Q: The target is a type II toxin-antitoxin system RelE/ParE family toxin from Gammaproteobacteria.

Target sequence: MNKRRIVFSPRASERLAQIATFLSEQGLSNAFIINYLQQFERWLNQVLIEFPDSGIPMPEFGAEIRKVCYKKYSFVYRVTASQIEILTVYRENLP

Starting antibody Fv: VH: EVQLVESGGGLVKPGGSLKLSCAVSGFDFDDYLMSWIRQTPENRLEWVASIDGDVDRKYYPDSVKGRFTISRDNAKNTLFLQMSSLGSEDTAMYYCARSDNNGVFISFFSAFEYWGPGTSVTVSS VL: DVQMTQSTSSLSASLGDRVTISCRASQDVVFFLNWYQQKPGGTVKLLIYYADFLQSGVPSRFSGRGSGTDFSLTITNLEREDIATYFCQQSKQLPRTFGGGTKLEIK

Computed backbone of the complex, before any changes:
């Protein structure tokens, strides 16, 4: 009996790398940045594995596309039988 | 306990085709992104293909795109690489590898944690 | 594409020495930089991931450092089993790319 798992698309992963670049340019350590990004994954697991339909529908992107927000970042995702795929990540108040 | 064993290598003529296999055990295969990496006769390592777990997403560098197809059979715990239009530049030791984020977060950024012993492919007339 | 350069292709050292192997990326890879060991006989093993995290089962005399474009692998108290070729590899973006390797020999 397999639970769904969170996976990050290449685009979402590139967005996370851009966040890591930004934090690194602020002089933050590798360990701090990894922990910061891990908080996103832990939170997504806590919310979306249990409540995959809790996000705001995003019908302009597709019928099964939803959005959740955490720490000013929006996570656009879709749900399949075995996965919750994070499609992209963006900052609510910045480009 | 993690085991990856490649097979199917051999001698093939230019323009020919070959299908490699990698039998895996000791882990839940469909949870992991799997990859092929090759080592040329000059000892250079080149990433060749990756495939996502149960989402059948496939990734290739330009050097093999359109000629190579990565696939997996999760029921048989087997990873495959179908190669066609082979040339001398494809002569290499081919490794199967499991990508693992080591429990940190994202499989996309993962290192190649476990490697098989490799199978040799030689393209020669 | 991100090019990975290991400027030293071969390096000789004595048992007990401290050895440092360098790796440079052509673009910023943040900390998404891994190190592998390939011993004679062809076995490949992950040593360091994300620039400075030690893989389970790897001796603590191995360590990594760096961020951005400049990275290094350090081996202290060099042992005979450390005879190998060492490769860096970036996992920040596709295509995944490797350095050309640094062969370590014991005098």
């Amino acid at each position: 009996m397999n639970k769904r798992r969170i996976v990050f698309s290449p685009r979402a992963s590139e967005r996370l790398a851009q966040i890591a670049t930004f934090l690194s340019e602020q002089g933050l350590s590798n360990a701090f940045i990894i922990n910061y990004l891990q908080q996103f994954e832990r939170w997504l697991n806590q919310v979306l594995i249990e409540f995959p339909d809790s996000g705001i529908p995003m019908p302009e992107f597709g019928a099964e596309i939803r959005k959740v927000c955490y720490k000013k970042y929006s996570f656009v995702y879709r749900v399949t039988a075995s996965q919750i795929e994070i499609l992209t990540v963006y900052r609510e108040n910045l480009p | 306990e993690v085991q990856l064993v490649e097979s199917g290598g051999g001698l093939v003529k230019p323009g020919g085709s070959l299908k490699l296999s990698c039998a895996v055990s000791g882990f839940d295969f469909d949870d992991y992104l799997m990859s092929w990496i090759r080592q040329t006769p000059e000892n250079r390592l080149e990433w060749v293909a990756s495939i996502d777990g149960d989402v059948d997403r496939k990734y290739y560098p330009d050097s093999v795109k359109g000629r190579f197809t990565i696939s997996r059979d999760n029921a048989k715990n087997t990873l495959f690489l179908q190669m066609s239009s082979l040339g001398s530049e494809d002569t290499a030791m081919y490794y199967c590898a499991r990508s693992d984020n080591n429990g940190v977060f994202i499989s996309f950024f993962s290192a190649f944690e476990y490697w098989g012993p490799g199978t040799s492919v030689t393209v020669s007339s | 594409d991100v090019q990975m350069t290991q400027s030293t292709s071969s390096l000789s050292a004595s048992l007990g020495d401290r050895v440092t192997i360098s790796c440079r990326a052509s673009q910023d890879v943040v900390f998404f930089l891994n190190w592998y060991q390939q011993k004679p006989g062809g076995t490949v093993k992950l040593l360091i991931y994300y620039a400075d995290f030690l893989q389970s089962g790897v001796p603590s005399r191995f360590s990594g450092r760096g961020s951005g474009t400049d990275f290094s692998l350090t081996i202290t108290n060099l042992e005979r089993e450390d005879i190998a070729t060492y490769f860096c590899q970036q996992s920040k973006q596709l295509p995944r790319t490797f350095g050309g390797g640094t062969k370590l020999e014991i005098k």

A: All structures and binding outcomes here are computed, not measured.

Q: With each chain numbered sequentially, the first variant changes heavy-chain valine 104 to arginine and phenylalanine 109 to histidine. Val104 grazes target Gln38 and Glu41, while Phe109 rests against target Leu16 and Ala17. What happens?

A: Predicted binding is about the same, so the start remains the working design. Arg104 stays at the fringe, forming no salt bridge with target Glu41. His109 exchanges packing for a hydrogen bond to the target's Ser13 backbone, possibly an even trade.

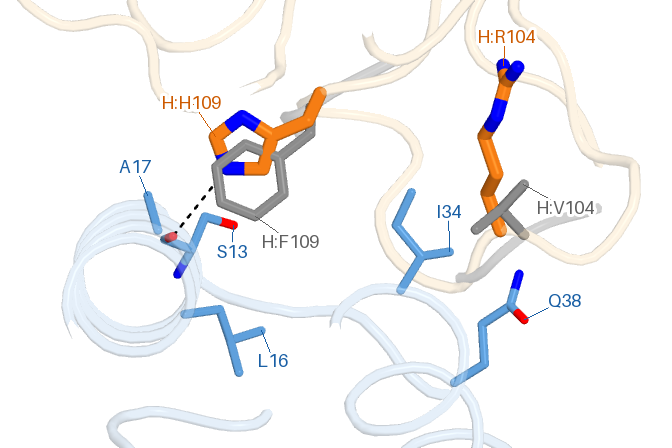
Heavy-chain phenylalanine 109 to histidine and valine 104 to arginine, old side chains gray and new ones orange, with target Ser13, Leu16, Ala17 and Gln38 in blue. These views use one predicted model apiece and draw its polar contacts as dashes; a bond that most other predictions lack is treated as absent in the text.

Q: What about heavy-chain valine 104 to isoleucine with light-chain phenylalanine 31 to tryptophan? Phe31 lies against target Asn30, Ile33 and Ile34.

A: This variant is predicted to bind more weakly and is dropped. It cannot be placed reliably on the target, so its contacts are unknown. Tryptophan may be too bulky for that helical surface, but neither substitution is tested alone.

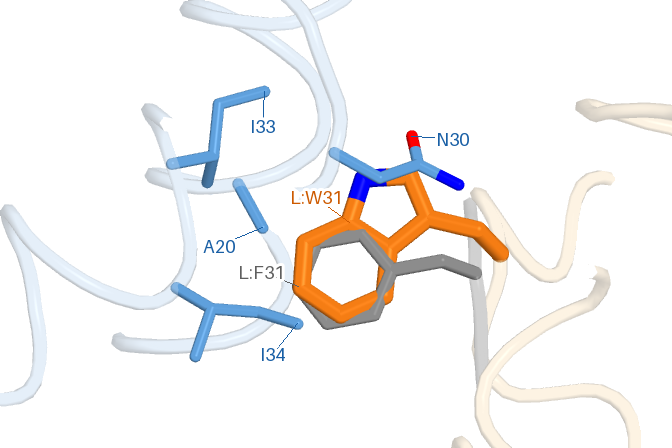
Light-chain phenylalanine 31 to tryptophan, with target Ala20, Asn30, Ile33 and Ile34.

Q: Next come heavy-chain arginine 57 to histidine and isoleucine 106 to valine. Arg57 forms a salt bridge with target Glu85 but sits near the positive target Arg78. Ile106 contacts target Phe8 and Leu16.

A: The pair scores level with the working design and is not kept. His57 only skims target Val7, Gln83 and Glu85, and Val106 just reaches target Glu41. Relief of charge repulsion might offset the lost salt bridge and packing.

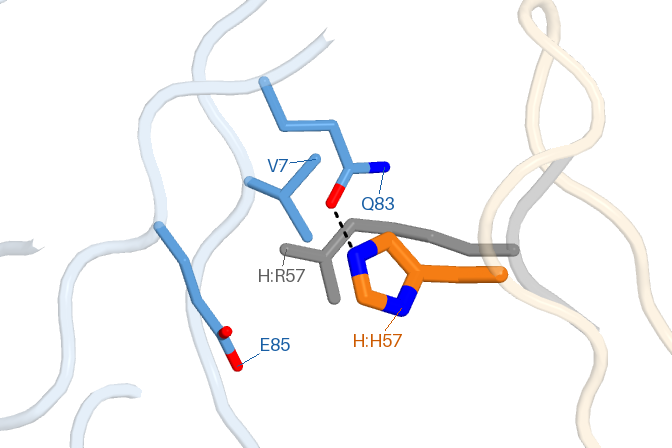
Heavy-chain arginine 57 to histidine, the old binder overlaid on the new pose, with target Val7, Gln83 and Glu85.

Q: Suppose heavy-chain valine 104 goes to isoleucine, beside target Gln38 and Glu41, and isoleucine 106 to phenylalanine, against target Phe8 and Leu16?

A: That is predicted to be tolerated, without enough gain to keep. The Ile104 backbone hydrogen-bonds to target Glu41, but heavy-chain Phe105 loses its packing there. Phe106 retains target Phe8 and gives up Leu16. The larger side chains seem to redistribute contact without improving it.

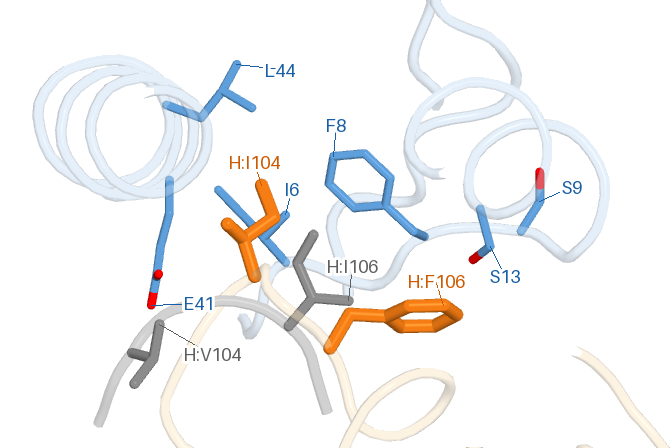
Heavy-chain valine 104 to isoleucine and isoleucine 106 to phenylalanine, the old binder overlaid on the new pose, with target Phe8, Ser13 and Glu41.

Q: In CDR-H2, what of heavy-chain glycine 53 to leucine and aspartate 54 to glutamate? Gly53 brushes target Arg5, and Asp54 touches and hydrogen-bonds to target Gln83.

A: Predicted binding hardly moves, and the working design stands. Leu53 makes only glancing contact with target Arg5, Val7 and Gln83, probably burying little surface. Glu54 still leans on target Gln83 and simply shifts its hydrogen bond to target Thr80.

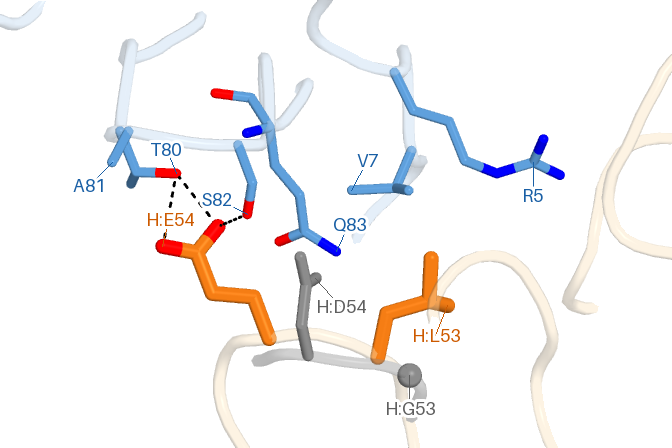
Heavy-chain aspartate 54 to glutamate and glycine 53 to leucine, with target Arg5, Val7, Thr80 and Gln83.

Q: How about heavy-chain isoleucine 106 to leucine with light-chain lysine 92 to arginine? Ile106 meets target Phe8 and Leu16, and Lys92, in CDR-L3, meets target Ala17.

A: This is a better predicted binder, and both substitutions enter the working design. Arg92 keeps the Ala17 contact and adds a salt bridge with target Glu14. Leu106 settles against target Gln38, while heavy-chain Phe105 loses its packing with target Glu41. Arginine's broad charged tip may reach the acid more readily than lysine does, though the leucine could also contribute.

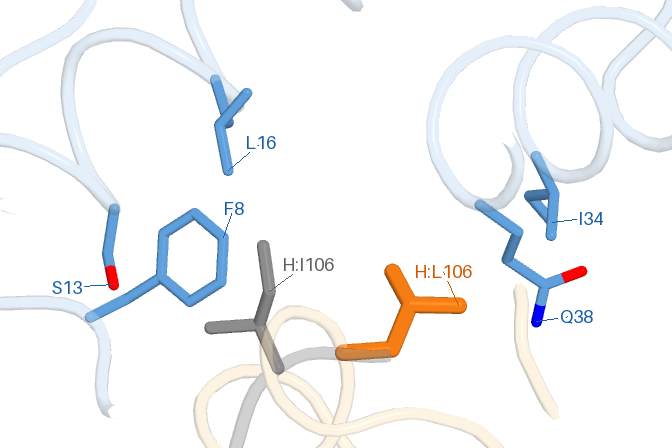
Heavy-chain isoleucine 106 to leucine, with target Phe8, Leu16 and Gln38.

Q: Now take heavy-chain phenylalanine 109 to histidine with light-chain valine 30 to threonine. In the working design, Phe109 sits on target Ser13 and Ala17, and Val30 on target Ala20 and Thr21.

A: The variant is predicted to bind more tightly, so both are carried forward. His109 preserves that packing and hydrogen-bonds to the target's Ser13 backbone. Thr30 touches and hydrogen-bonds to target Thr21. Elsewhere, heavy-chain Phe105 regains target Glu41 and heavy-chain Leu106 picks up target Leu16 and Ala17, although heavy-chain Asp54 loses a salt bridge with target Arg5. Polar groups on similarly shaped side chains appear to suit this helix. His109 brings no net gain in the first variant, however, so the credit cannot be assigned to it alone.

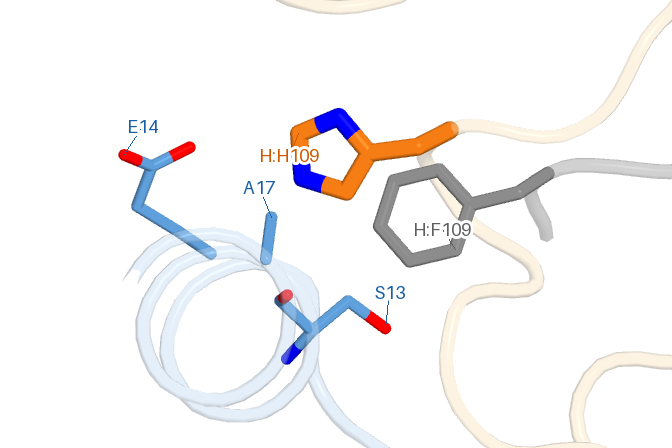
Heavy-chain phenylalanine 109 to histidine, with target Ser13, Glu14 and Ala17.

Q: What follows from heavy-chain tyrosine 59 to threonine and light-chain phenylalanine 31 to tyrosine? Tyr59 now only grazes target Pro10, while Phe31 nestles among target Ala20, Asn30, Ile33 and Ile34.

A: The pair scores far below the working design and is discarded. Thr59 has no lasting contact, and Tyr31 packs against target Asn30 alone. Heavy-chain Leu106 leaves target Ala17, and light-chain Ser67 loses its hydrogen bond to target Ser24. A hydroxyl may be unwelcome in the largely nonpolar patch around light-chain position 31, though the threonine may share the blame.

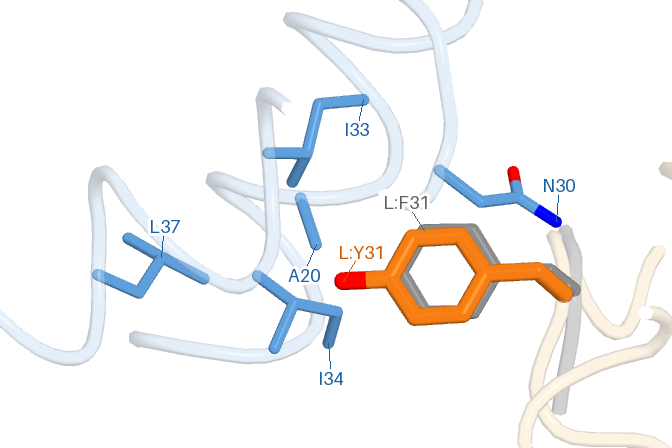
Light-chain phenylalanine 31 to tyrosine, with target Ala20, Asn30, Ile33, Ile34 and Leu37.

Q: And heavy-chain aspartate 31 to asparagine with light-chain phenylalanine 31 to glutamine? The aspartate forms a salt bridge with target Arg5, and the phenylalanine occupies the patch just described.

A: Together they are predicted to weaken binding greatly, and neither stays. Heavy-chain Asn31 merely brushes target Arg5. Light-chain Gln31 holds target Asn30 and Ile34 but not Ala20 or Ile33. Heavy-chain Leu106 also loses target Leu16 and Ala17, and light-chain Thr30 its hydrogen bond. Losing both a charge pair and nonpolar packing plausibly explains the drop.

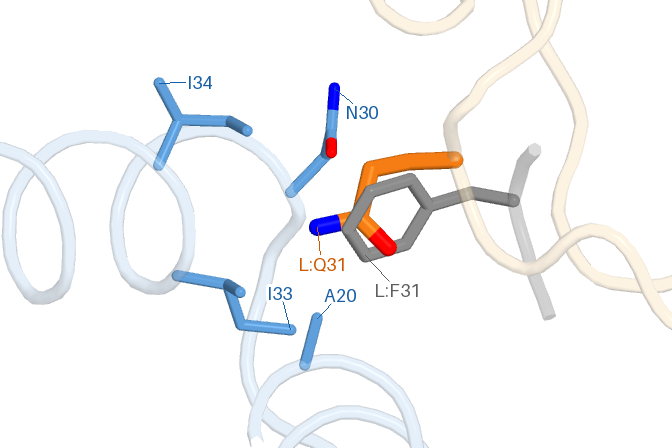
Light-chain phenylalanine 31 to glutamine, with target Ala20, Asn30, Ile33 and Ile34.

Q: Consider heavy-chain phenylalanine 108 to tryptophan and light-chain aspartate 28 to histidine. Phe108 covers target Pro10 and Ser13, and Asp28 lies near the similarly charged target Glu25.

A: Predicted binding is essentially unchanged, as is the working design. Trp108 keeps the packing and hydrogen-bonds to the target's Phe8 backbone, while His28 lightly touches target Thr21 and Glu25. The light-chain Gly66 backbone also gains a hydrogen bond to target Asn30. These contacts look favorable and do not explain the lack of gain.

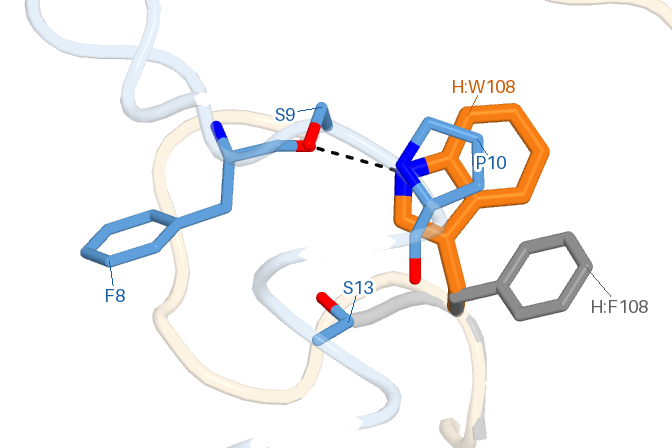
Heavy-chain phenylalanine 108 to tryptophan, with target Phe8, Ser9, Pro10 and Ser13.

Q: What about heavy-chain aspartate 31 to tyrosine and aspartate 52 to methionine? Asp31 pairs with target Arg5, and Asp52 has no consistent target partner.

A: The variant scores about the same and is set aside. Tyr31 lies against target Arg5, and Met52 just reaches target Phe8. An aromatic ring against arginine may make up for the salt bridge.

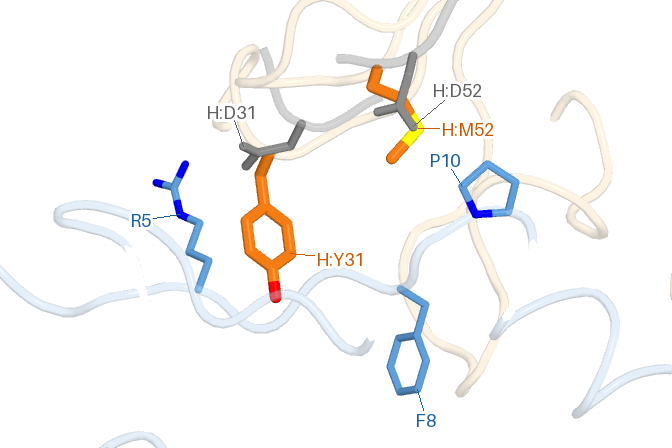
Heavy-chain aspartate 31 to tyrosine and aspartate 52 to methionine, with target Arg5, Phe8 and Pro10.

Q: Next are heavy-chain asparagine 102 to glutamate and light-chain phenylalanine 31 to lysine. Asn102 hydrogen-bonds to target Arg5, touches target Val7 and pairs backbone to backbone with target Phe8. Phe31 sits in its patch around target Ile33.

A: This is a far poorer predicted binder and is not adopted. No dependable bound arrangement emerges, so contacts cannot explain it. Placing lysine's charge on a mostly nonpolar surface is a likely cost, and the glutamate's share is unknown.

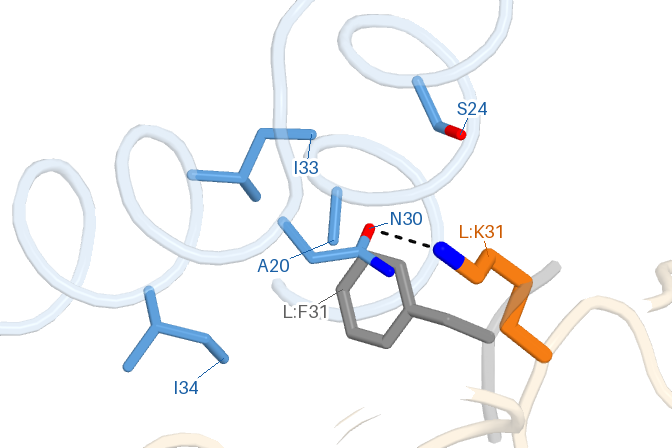
Light-chain phenylalanine 31 to lysine, with target Ala20, Ser24, Asn30, Ile33 and Ile34.

Q: What if heavy-chain phenylalanine 105 to tyrosine accompanies light-chain phenylalanine 31 to tyrosine in that same patch? Phe105 spans target Phe8, Ile34, Leu37, Gln38 and Glu41, and its backbone hydrogen-bonds to Glu41.

A: The combination is predicted to be damaging, so both phenylalanines stay. Tyr105 contacts target Phe8, Leu16, Leu37, Gln38 and Glu41 and hydrogen-bonds to the target's Ile34 backbone. Tyr31 keeps the phenylalanine's partners this time, and light-chain Thr30 gains target Ala20. However, heavy-chain Leu106 loses target Ala17, light-chain Asp52 its packing with target Asn30, and light-chain Ser67 its bond to target Ser24. Both Tyr31 variants lose those Ala17 and Ser24 contacts, suggesting that accommodating the hydroxyl disturbs the wider fit.

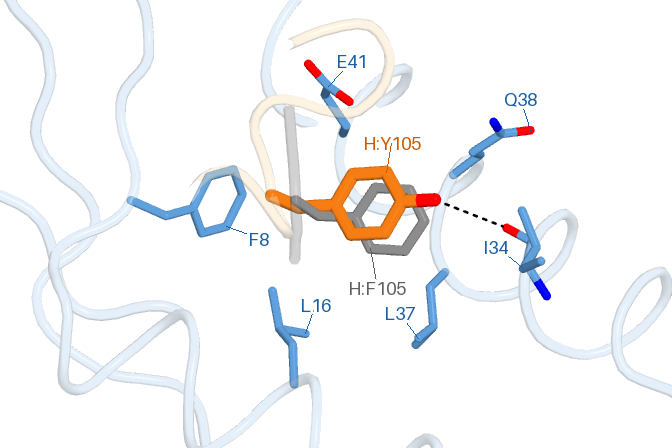
Heavy-chain phenylalanine 105 to tyrosine, with target Phe8, Leu16, Ile34, Leu37, Gln38 and Glu41.

Q: How do heavy-chain asparagine 102 to glutamine and light-chain phenylalanine 31 to asparagine fare? The old residues meet target Arg5, Val7 and Phe8, and the target's Ile33 patch, respectively.

A: The variant is predicted to bind much more weakly and is dropped. Gln102 only skims target Ile6 and Val7. Light-chain Asn31 touches and hydrogen-bonds to target Asn30 but abandons the nonpolar neighbors. Other contacts shuffle: heavy-chain Phe105, for example, trades target Gln38 for Phe40. A small amide probably cannot replace the ring's packing, and the lost strand contacts may add to the cost.

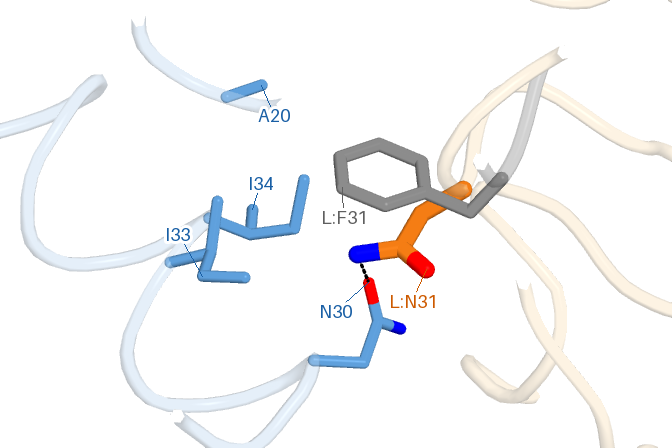
Light-chain phenylalanine 31 to asparagine, with target Ala20, Asn30, Ile33 and Ile34.

Q: And heavy-chain aspartate 100 to arginine with phenylalanine 108 to leucine? Asp100 makes no stable target contact, and Phe108 rests on target Pro10 and Ser13.

A: These are predicted to be tolerated, but are not carried forward. Arg100 likewise finds no partner, and Leu108 retains only target Ser13. Heavy-chain Leu106 loses target Leu16 and Ala17, while the heavy-chain Asn102 backbone gains a hydrogen bond to target Gln38. An aromatic ring at heavy-chain position 108 seems dispensable.

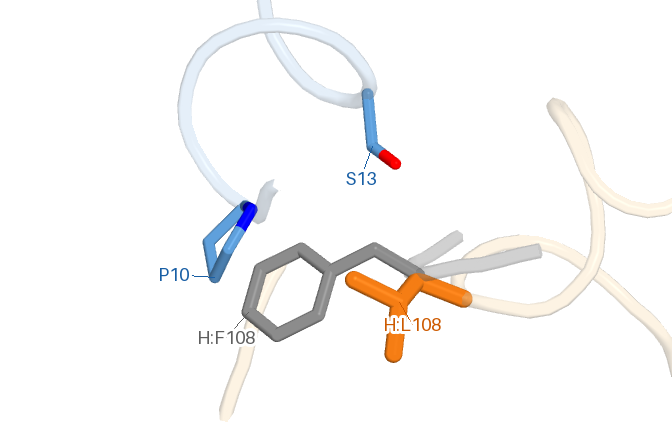
Heavy-chain phenylalanine 108 to leucine, with target Pro10 and Ser13.

Q: What if heavy-chain phenylalanine 108 to leucine comes instead with asparagine 102 to serine, at the contact with target Arg5, Val7 and Phe8?

A: It scores on a par with the working design, which is retained. Ser102 has no persistent contact, and Leu108 rests on target Pro10. Heavy-chain Tyr59 also gains packing there, while heavy-chain Leu106 loses target Ala17. Asn102's contacts thus appear expendable, which points toward light-chain position 31 as the main cost when those two positions change together.

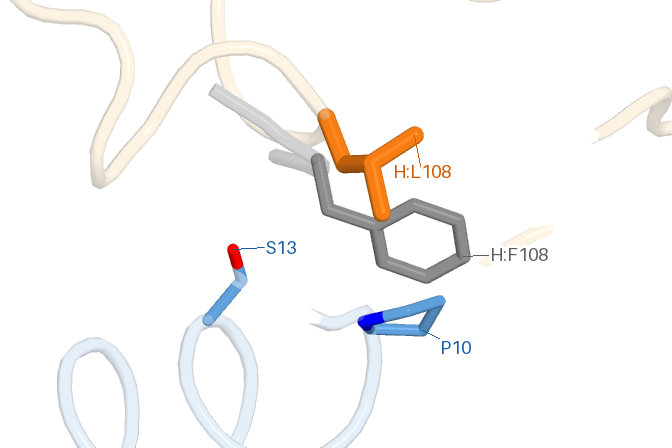
Heavy-chain phenylalanine 108 to leucine, beside target Pro10 and Ser13.

Q: Which design is best overall?

A: It combines heavy-chain isoleucine 106 to leucine and phenylalanine 109 to histidine with light-chain valine 30 to threonine and lysine 92 to arginine. It is predicted to bind far more tightly than the start, with moderate confidence in the modelled interface.

Final design: VH: EVQLVESGGGLVKPGGSLKLSCAVSGFDFDDYLMSWIRQTPENRLEWVASIDGDVDRKYYPDSVKGRFTISRDNAKNTLFLQMSSLGSEDTAMYYCARSDNNGVFLSFHSAFEYWGPGTSVTVSS VL: DVQMTQSTSSLSASLGDRVTISCRASQDVTFFLNWYQQKPGGTVKLLIYYADFLQSGVPSRFSGRGSGTDFSLTITNLEREDIATYFCQQSRQLPRTFGGGTKLEIK

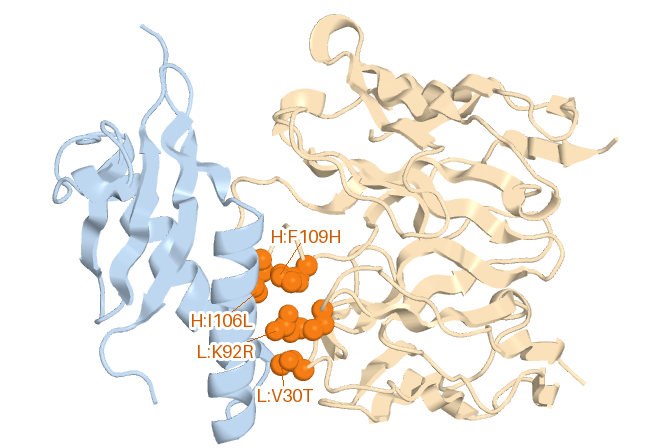
The whole final complex, target pale blue and binder pale orange, with side chains that differ from the start as orange spheres.

Q: What does this target want from a binder?

A: The predictions favor nonpolar packing on its helices: light-chain Phe31 against target Ala20, Asn30, Ile33 and Ile34, heavy-chain Phe105 around target Leu37, and heavy-chain Leu106 on target Leu16 and Ala17. Alongside these they favor matched polar partners, namely light-chain Arg92 for target Glu14, light-chain Thr30 for target Thr21, and heavy-chain His109 for the target's Ser13 backbone. Because substitutions come in pairs, individual contributions remain inferences.

Heavy-chain position 108 accepts leucine or tryptophan, and the CDR-H2 substitutions facing the target's strands offer no predicted gain. Above all, the predictions favor keeping light-chain Phe31, since every variant with a bulkier, more polar or charged side chain there is a poorer predicted binder.